Scientist: The target is a predicted transcriptional regulator from Eggerthellaceae, possibly just one domain of it: MENTSLKSQVGSNIARLRTAAGIPQGSFALMVGVSRQYLIDIESGRANPTVDVLERIAGGLDIPIRALFEDF

The starting antibody Fv, numbered sequentially along each chain, is: VH: EVQLLESGGGLVQPGGSLRLSCAASGFTFSDYAMSWVRQAPGKGLEWVSAISLSGDSTYYADSVKGRFTISRDNSKNTLYLQMNSLRAEDTAVYYCVKGTFKGADISPAGLGSWGRGTTVTVSS VL: QSVLTQPPSVSEAPGQRVTIACSGSSSNIGANFVSWYQQLPGKAPTLLIYYAFLRPSGVSDRFSGSKSGTSASLAISGLQSEDEADYYCAAWDSSLSAWVFGGGTKVTVL

Co-folded model of the target and the binder:
Amino acid sequence: MENTSLKSQVGSNIARLRTAAGIPQGSFALMVGVSRQYLIDIESGRANPTVDVLERIAGGLDIPIRALFEDF
Amino acid sequence: EVQLLESGGGLVQPGGSLRLSCAASGFTFSDYAMSWVRQAPGKGLEWVSAISLSGDSTYYADSVKGRFTISRDNSKNTLYLQMNSLRAEDTAVYYCVKGTFKGADISPAGLGSWGRGTTVTVSS
Amino acid sequence: QSVLTQPPSVSEAPGQRVTIACSGSSSNIGANFVSWYQQLPGKAPTLLIYYAFLRPSGVSDRFSGSKSGTSASLAISGLQSEDEADYYCAAWDSSLSAWVFGGGTKVTVL
Repeated sequence: MENTSLKSQVGSNIARLRTAAGIPQGSFALMVGVSRQYLIDIESGRANPTVDVLERIAGGLDIPIRALFEDF
Repeated sequence: EVQLLESGGGLVQPGGSLRLSCAASGFTFSDYAMSWVRQAPGKGLEWVSAISLSGDSTYYADSVKGRFTISRDNSKNTLYLQMNSLRAEDTAVYYCVKGTFKGADISPAGLGSWGRGTTVTVSS
Repeated sequence: QSVLTQPPSVSEAPGQRVTIACSGSSSNIGANFVSWYQQLPGKAPTLLIYYAFLRPSGVSDRFSGSKSGTSASLAISGLQSEDEADYYCAAWDSSLSAWVFGGGTKVTVL
């Protein structure tokens, strides 16, 4: 049994949804106004993004912000 | 207010050629991948071709490879499909389809807005 | 034969719930999300569901989607006469590098 942190779950969801949308990581970082390294850290669960950053990410994926917190 | 208007359909004999156009408005055309999808009379949907934002990458269904060429002119907000060596099985309504996601060269999660279609009939 | 398998038709009485199954494989639905399109008689298709379960703005919450393994499902609750249409599932197929569609399902309201 494994406990996954919320940051890791959200990061994994972002990576999966971005990849499914067909958007390269570098292009997506530019689109949502973060550095490429910060997006890497977000997607890997190493970063603790603000609500404002998560809103921009959800907007870039054309999804409601709550979708970032669901099990995929 | 996305608008996609296909034109260039018509009646053509087997072996002939047609060029379809799709005039786009209501969005930044160069930010989106585009596709053609067709529907034969009384049949289902069949994806035909896709083109990336810049036009550098193109993709084709096996049924049309070597005969059809997709292209775009971002300065004119227009998508094209050149159809050569037409066959009876190419008879269909052809839809212009905008990709869902800004900045995605291909949009695997879904095809977005669809035009009204233009009819191609290949018959002797 | 379509790559994805759907029943050719379903019917139910007004106000009831219908479900439409879509069966695929590991290279399409198993590897990628599914999308659903509604085609009203004589009209172009419109996007109904993307990412397997999300609705675009303007789509009624009576429509819901799900996916499990290599299969997906569209549900229509509170069935109404304006829901009479053809419904198509689609997915990217990673091995073909192509979009693949189901054969379509005609929904009839009794």

Colleague: None of these binders has been made or tested, so every structure and binding effect is a prediction.

Scientist: Does pairing light Tyr50Phe with light Phe53Val weaken or strengthen the grip on the target?

Colleague: It is predicted to weaken it. In the parent, the best design so far, framework residue light Tyr50 hydrogen-bonds to the backbone of target Asp62, and light Phe53 in CDR-L2 rests against target Glu70 and Phe72. Phenylalanine lacks the hydroxyl for that bond, and valine has less reach than a ring. The candidate has no reliable docked structure, and either loss could be responsible.

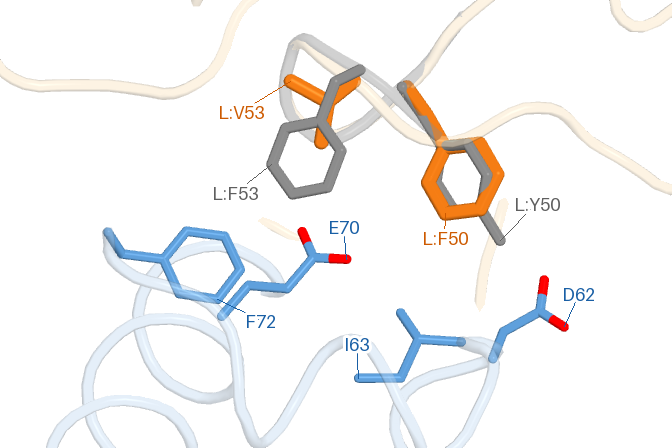
Light Tyr50Phe and Phe53Val are overlaid on the parent's pose near target Asp62, Ile63, Glu70 and Phe72, with old side chains gray, new ones orange and target residues blue. The close-ups each come from a single predicted structure, whose polar contacts are dashed; the text goes by what most predictions agree on, which may be fewer bonds.

Scientist: Does heavy Pro108Lys favour binding or disfavour it?

Colleague: It disfavours it, according to the prediction. Heavy Pro108 in CDR-H3 lies against Ala20 and Ala21 on a target helix. A compact ring suits that small nonpolar patch, whereas a long, charged lysine probably does not, though its placement is too uncertain to tell.

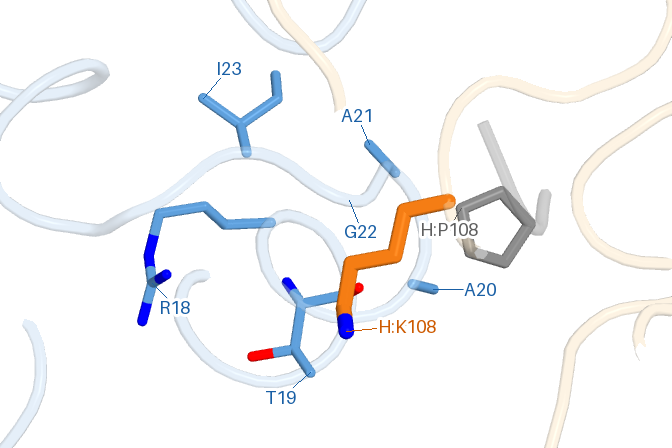
Heavy Pro108Lys is superimposed on the parent's pose beside target Ala20, Ala21 and Gly22.

Scientist: Is the candidate with light Phe33Pro and light Tyr51Phe worse at binding than the parent?

Colleague: Yes, it is predicted to be worse. Light Phe33 in CDR-L1 covers target Leu17, Ala20 and Phe72. Light Tyr51 in CDR-L2 contacts target Leu17, Ala20 and Ile63 and hydrogen-bonds to the Leu17 backbone. The mutations remove an aromatic ring and a hydroxyl together, and with no dependable pose their effects can't be separated.

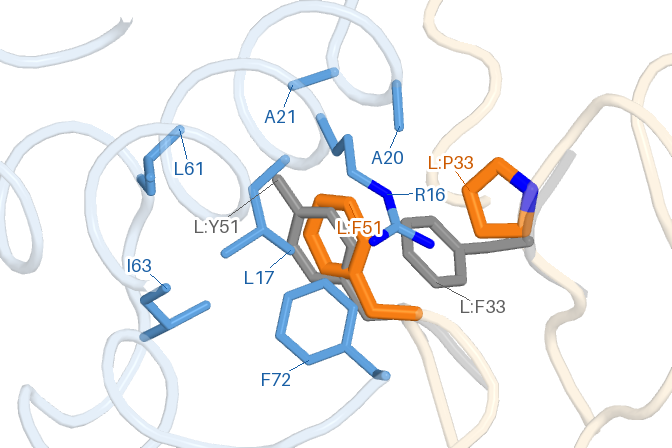
Light Phe33Pro and Tyr51Phe appear with target Leu17, Ala20, Ile63 and Phe72.

Scientist: What happens to affinity when light Leu54Tyr is introduced?

Colleague: Predicted affinity falls. Light Leu54 in CDR-L2 makes a hydrophobic contact with target Ile63. Tyrosine is longer and more rigid and may not fit the same space, but no clear binding mode emerges to confirm that.

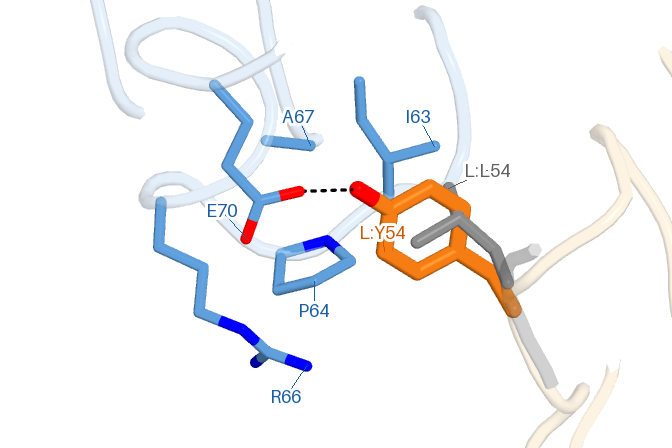
Light Leu54Tyr is shown near target Ile63, Pro64, Arg66 and Ala67.

Scientist: What's the verdict on heavy Phe101Tyr with light Phe33Leu?

Colleague: Unfavourable, with weaker predicted binding. Heavy Phe101 in CDR-H3 sits against target Ala21 and Leu61, where an added hydroxyl might lack a partner. Leucine at light 33 stays hydrophobic but gives up the flat ring beside target Phe72. The new contacts are unresolved, so neither mutation can be singled out.

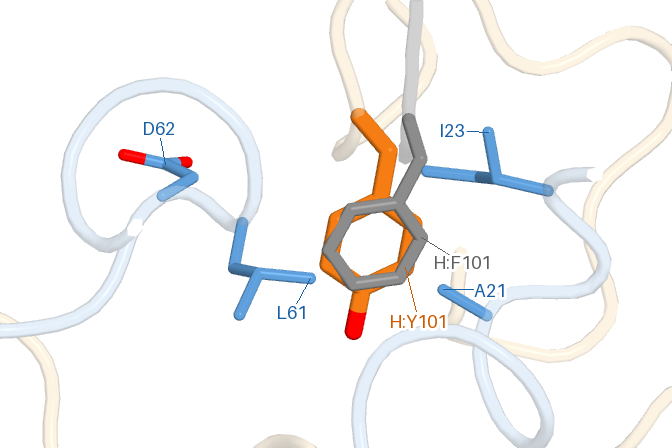
Heavy Phe101Tyr is drawn with target Ala21, Ile23, Leu61 and Asp62.

Scientist: Do heavy Asp105Thr and light Tyr51Gly loosen or tighten the grip?

Colleague: They loosen the predicted grip. Heavy Asp105 in CDR-H3 only grazes target Gly22, while glycine at light 51 removes both the packing ring and the hydrogen bond to target Leu17. That looks like the bigger loss, but the mutations come together and the candidate can't be placed with confidence.

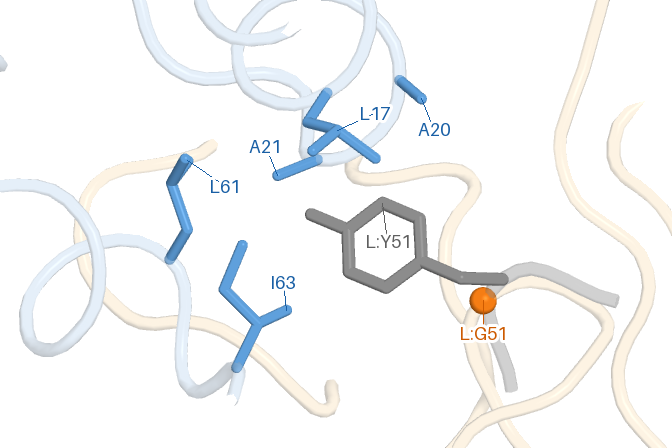
Light Tyr51Gly is laid over the parent's pose by target Leu17, Ala20 and Ile63.

Scientist: Is binding favoured or disfavoured by heavy Ile106Phe?

Colleague: Neither, it seems: predicted binding is about the same. Either side chain at this CDR-H3 position just brushes target Ala21 and Gly22, so the ring probably has little to engage. Heavy Ser107 gains contact with target Ala21, and light Phe33 with target Arg16, without a net benefit. The starting design remains the parent.

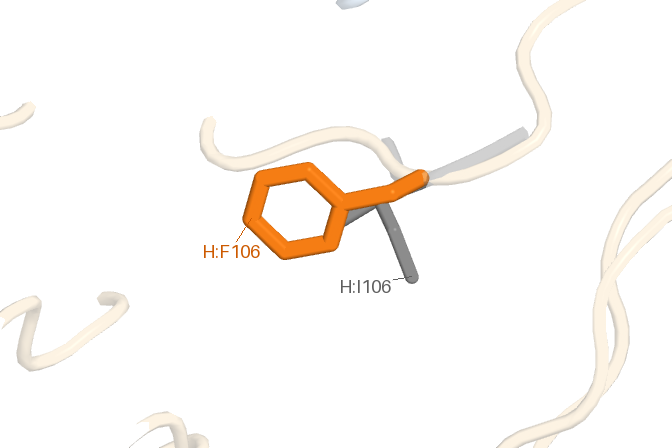
Heavy Ile106Phe is shown with no target residue near enough to draw.

Scientist: Does the heavy Pro108Gly candidate bind worse than the parent?

Colleague: Yes, the prediction is worse, with no trustworthy pose. Glycine removes the ring that meets target Ala20 and Ala21, and it frees the backbone. Since both lysine and glycine fare poorly, proline plausibly contributes a loop shape as well as a close fit.

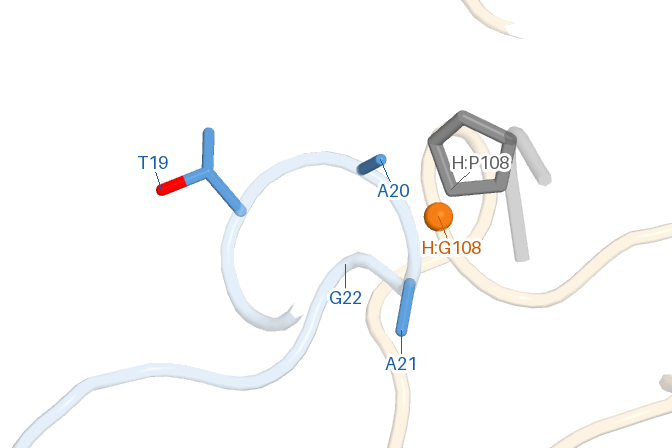
Heavy Pro108Gly is overlaid on the parent's pose next to target Thr19, Ala20, Ala21 and Gly22.

Scientist: How does affinity respond to light Phe53Arg?

Colleague: Computed affinity drops. Arginine could in principle pair with target Glu70, but no convincing complex supports that. As with valine, the aromatic contact with target Phe72 is given up, which suggests the ring is more useful here than a complementary charge.

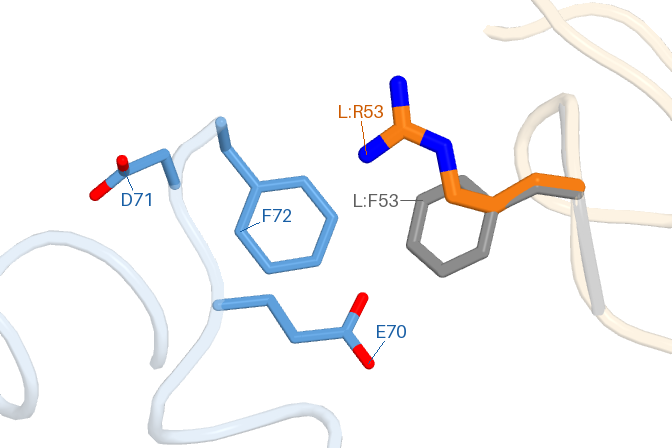
Light Phe53Arg is superimposed on the parent's pose near target Glu70, Asp71 and Phe72.

Scientist: And the verdict on heavy Ala104His with light Tyr51Ile?

Colleague: Unfavourable: binding is expected to weaken. Heavy Ala104 in CDR-H3 nestles against Gly22 in a target loop, where histidine may be too bulky. Isoleucine at light 51 is hydrophobic but can't hydrogen-bond to target Leu17 as tyrosine does. The docking is uncertain, and either mutation could account for the result.

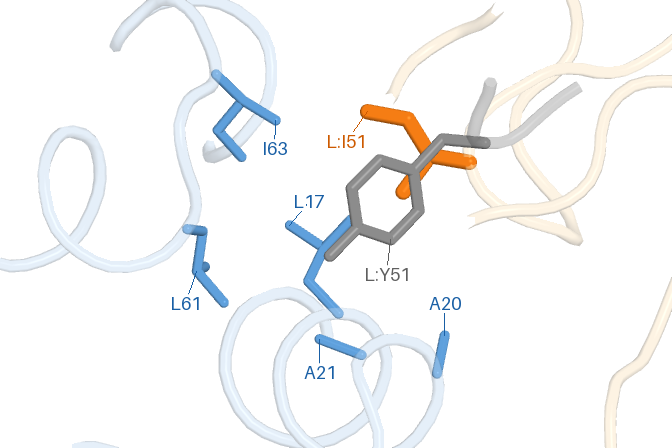
Light Tyr51Ile appears beside target Leu17, Ala20 and Ile63.

Scientist: Is the grip weaker or stronger with heavy Ala104Leu and light Tyr50Arg?

Colleague: Weaker, as modelled. Leucine again adds bulk beside target Gly22. Arginine at light 50 brings a positive charge, but it replaces the tyrosine that bonds to the backbone of target Asp62, and a flexible chain may not reproduce that geometry. Without a settled pose, both explanations remain open.

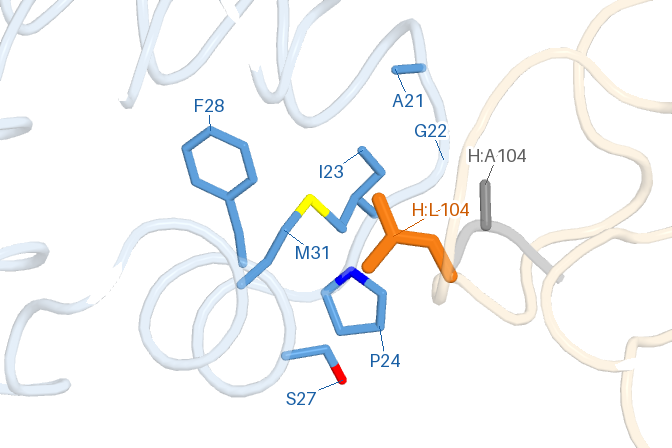
Heavy Ala104Leu is laid over the parent's pose near target Ala21, Gly22, Ile23 and Pro24.

Scientist: Does combining heavy Lys102Val with light Tyr51Met favour binding or disfavour it?

Colleague: The prediction disfavours it. Heavy Lys102 in CDR-H3 has only glancing contact with target Ile23 and Met31. Methionine at light 51 offers neither the ring nor the hydroxyl that meets target Leu17, and the candidate's position on the target is unclear. Replacing light Tyr51 keeps coinciding with poorer predictions, though always alongside another mutation.

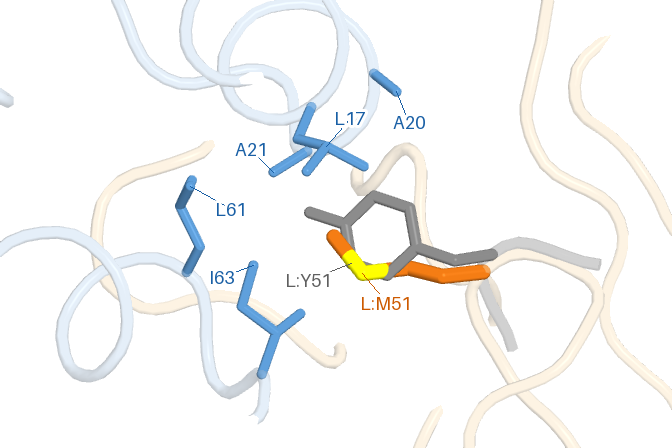
Light Tyr51Met is overlaid on the parent's pose with target Leu17, Ala20 and Ile63.

Scientist: Is the heavy Thr100Lys candidate worse at binding than the parent?

Colleague: No, it is predicted to be far better. Heavy Thr100 in CDR-H3 hardly reaches target Asp62, whereas lysine forms a salt bridge with it. Its length and positive charge likely turn a marginal contact into a useful one, without sacrificing light Tyr50, which binds the backbone of that same aspartate. This candidate becomes the parent.

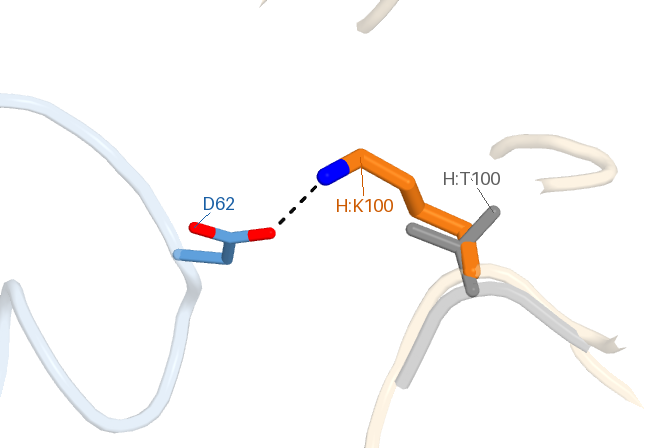
Heavy Thr100Lys is shown with target Asp62.

Scientist: What happens to affinity when light Phe33Tyr goes in?

Colleague: Predicted affinity rises. In this parent, light Phe33 lies against target Arg16, Leu17, Ala20 and Phe72. Tyrosine no longer packs against Leu17, but it keeps Ala20 and Phe72 and adds hydrogen bonds to Arg16 and the Phe72 backbone. Light Tyr51 and Leu54 also pick up target Phe72, while light Leu54 loses target Ala67. Unlike proline or leucine, tyrosine preserves the ring, and its hydroxyl probably helps because polar partners are in reach. The mutation joins heavy Lys100 in the new parent.

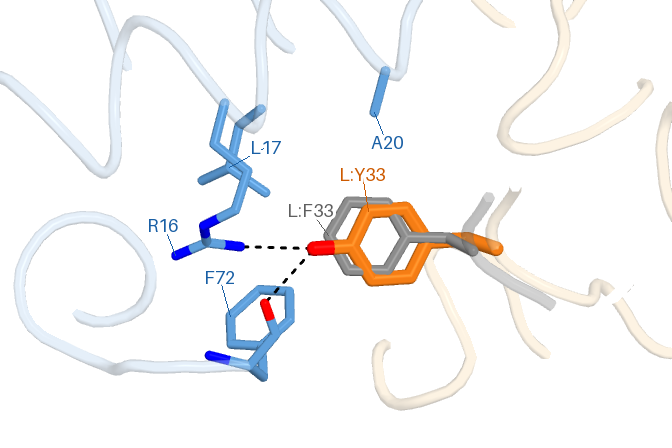
Light Phe33Tyr is drawn among target Arg16, Leu17, Ala20 and Phe72.

Scientist: What's the verdict on heavy Gly103Trp with heavy Ala104Gly?

Colleague: Favourable: predicted binding improves. Heavy Gly103 in CDR-H3 only skims the target, but tryptophan spreads across Ser27, Leu30 and Met31 on a target helix, a largely nonpolar patch suited to a broad ring. Glycine at heavy 104 gives up alanine's packing against target Gly22, leaving only faint contacts.

Further along the loop, heavy Asp105 gains a backbone-to-backbone hydrogen bond with target Gly22. Heavy Ser107 bonds to the backbone of target Ala20 and meets Ala21, while heavy Pro108 loses contact with target Ala21 and Gly22. Glycine may let the loop resettle as tryptophan adds surface, but neither mutation is isolated. Both are carried forward.

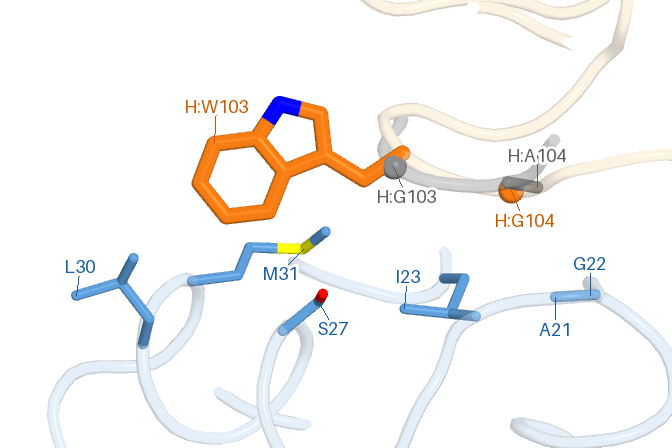
Heavy Gly103Trp and Ala104Gly are shown with target Gly22, Ser27, Leu30 and Met31.

Scientist: Does heavy Gly104Gln weaken or strengthen the grip?

Colleague: It weakens it, by prediction. Like glycine, glutamine makes only faint contact with target Ala21, Gly22 and Ile23. Heavy Pro108 regains target Gly22 and light Tyr51 gains target Ala20, but heavy Ser107 and Ala109 both lose their hydrogen bonds to the Ala20 backbone, and heavy Ser107 also leaves target Ala21. A larger residue here seems to disturb the loop, which also fits the histidine and leucine candidates. Glycine stays.

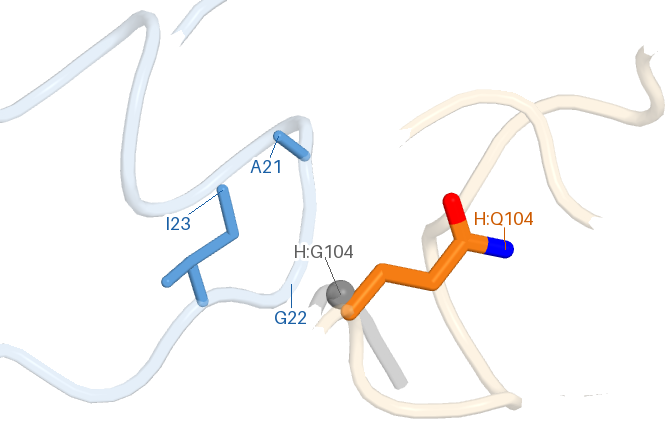
Heavy Gly104Gln appears beside target Ala21, Gly22 and Ile23.

Scientist: Which design comes out best overall?

Colleague: The one carrying heavy Thr100Lys, Gly103Trp and Ala104Gly with light Phe33Tyr. It has a confidently modelled interface and is predicted to bind far better than the start. Its sequence is: VH: EVQLLESGGGLVQPGGSLRLSCAASGFTFSDYAMSWVRQAPGKGLEWVSAISLSGDSTYYADSVKGRFTISRDNSKNTLYLQMNSLRAEDTAVYYCVKGKFKWGDISPAGLGSWGRGTTVTVSS VL: QSVLTQPPSVSEAPGQRVTIACSGSSSNIGANYVSWYQQLPGKAPTLLIYYAFLRPSGVSDRFSGSKSGTSASLAISGLQSEDEADYYCAAWDSSLSAWVFGGGTKVTVL

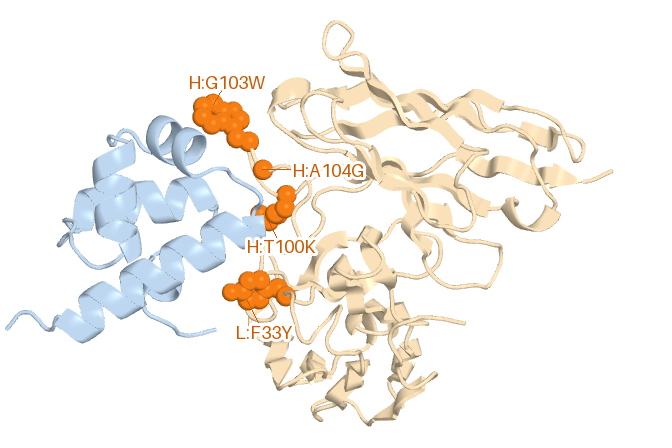
The whole final complex shows the target in pale blue and the binder in pale orange, with side chains that differ from the start as orange spheres.

Scientist: So what does this target want from a binder?

Colleague: The predictions favour a long, positive side chain at heavy 100 for target Asp62, and a tyrosine at light 33 that both packs and hydrogen-bonds around target Arg16 and Phe72. They favour tryptophan at heavy 103, over target Leu30 and Met31, paired with glycine at heavy 104. Proline at heavy 108 suits a loop that hydrogen-bonds to the backbone of target Ala20 and Gly22.

They also favour keeping light Phe53 against target Phe72 and light Leu54 against target Ile63. Heavy Phe101, on target Ala21 and Leu61, and light Tyr50 and Tyr51, which bond to the target backbone, look worth keeping too, though those positions only ever change in paired mutations.

They argue against bulk at heavy 104 or light 54, and against trading the interface's aromatic rings for smaller or charged side chains. A ring at heavy 106, where the target is barely in reach, brings no predicted gain.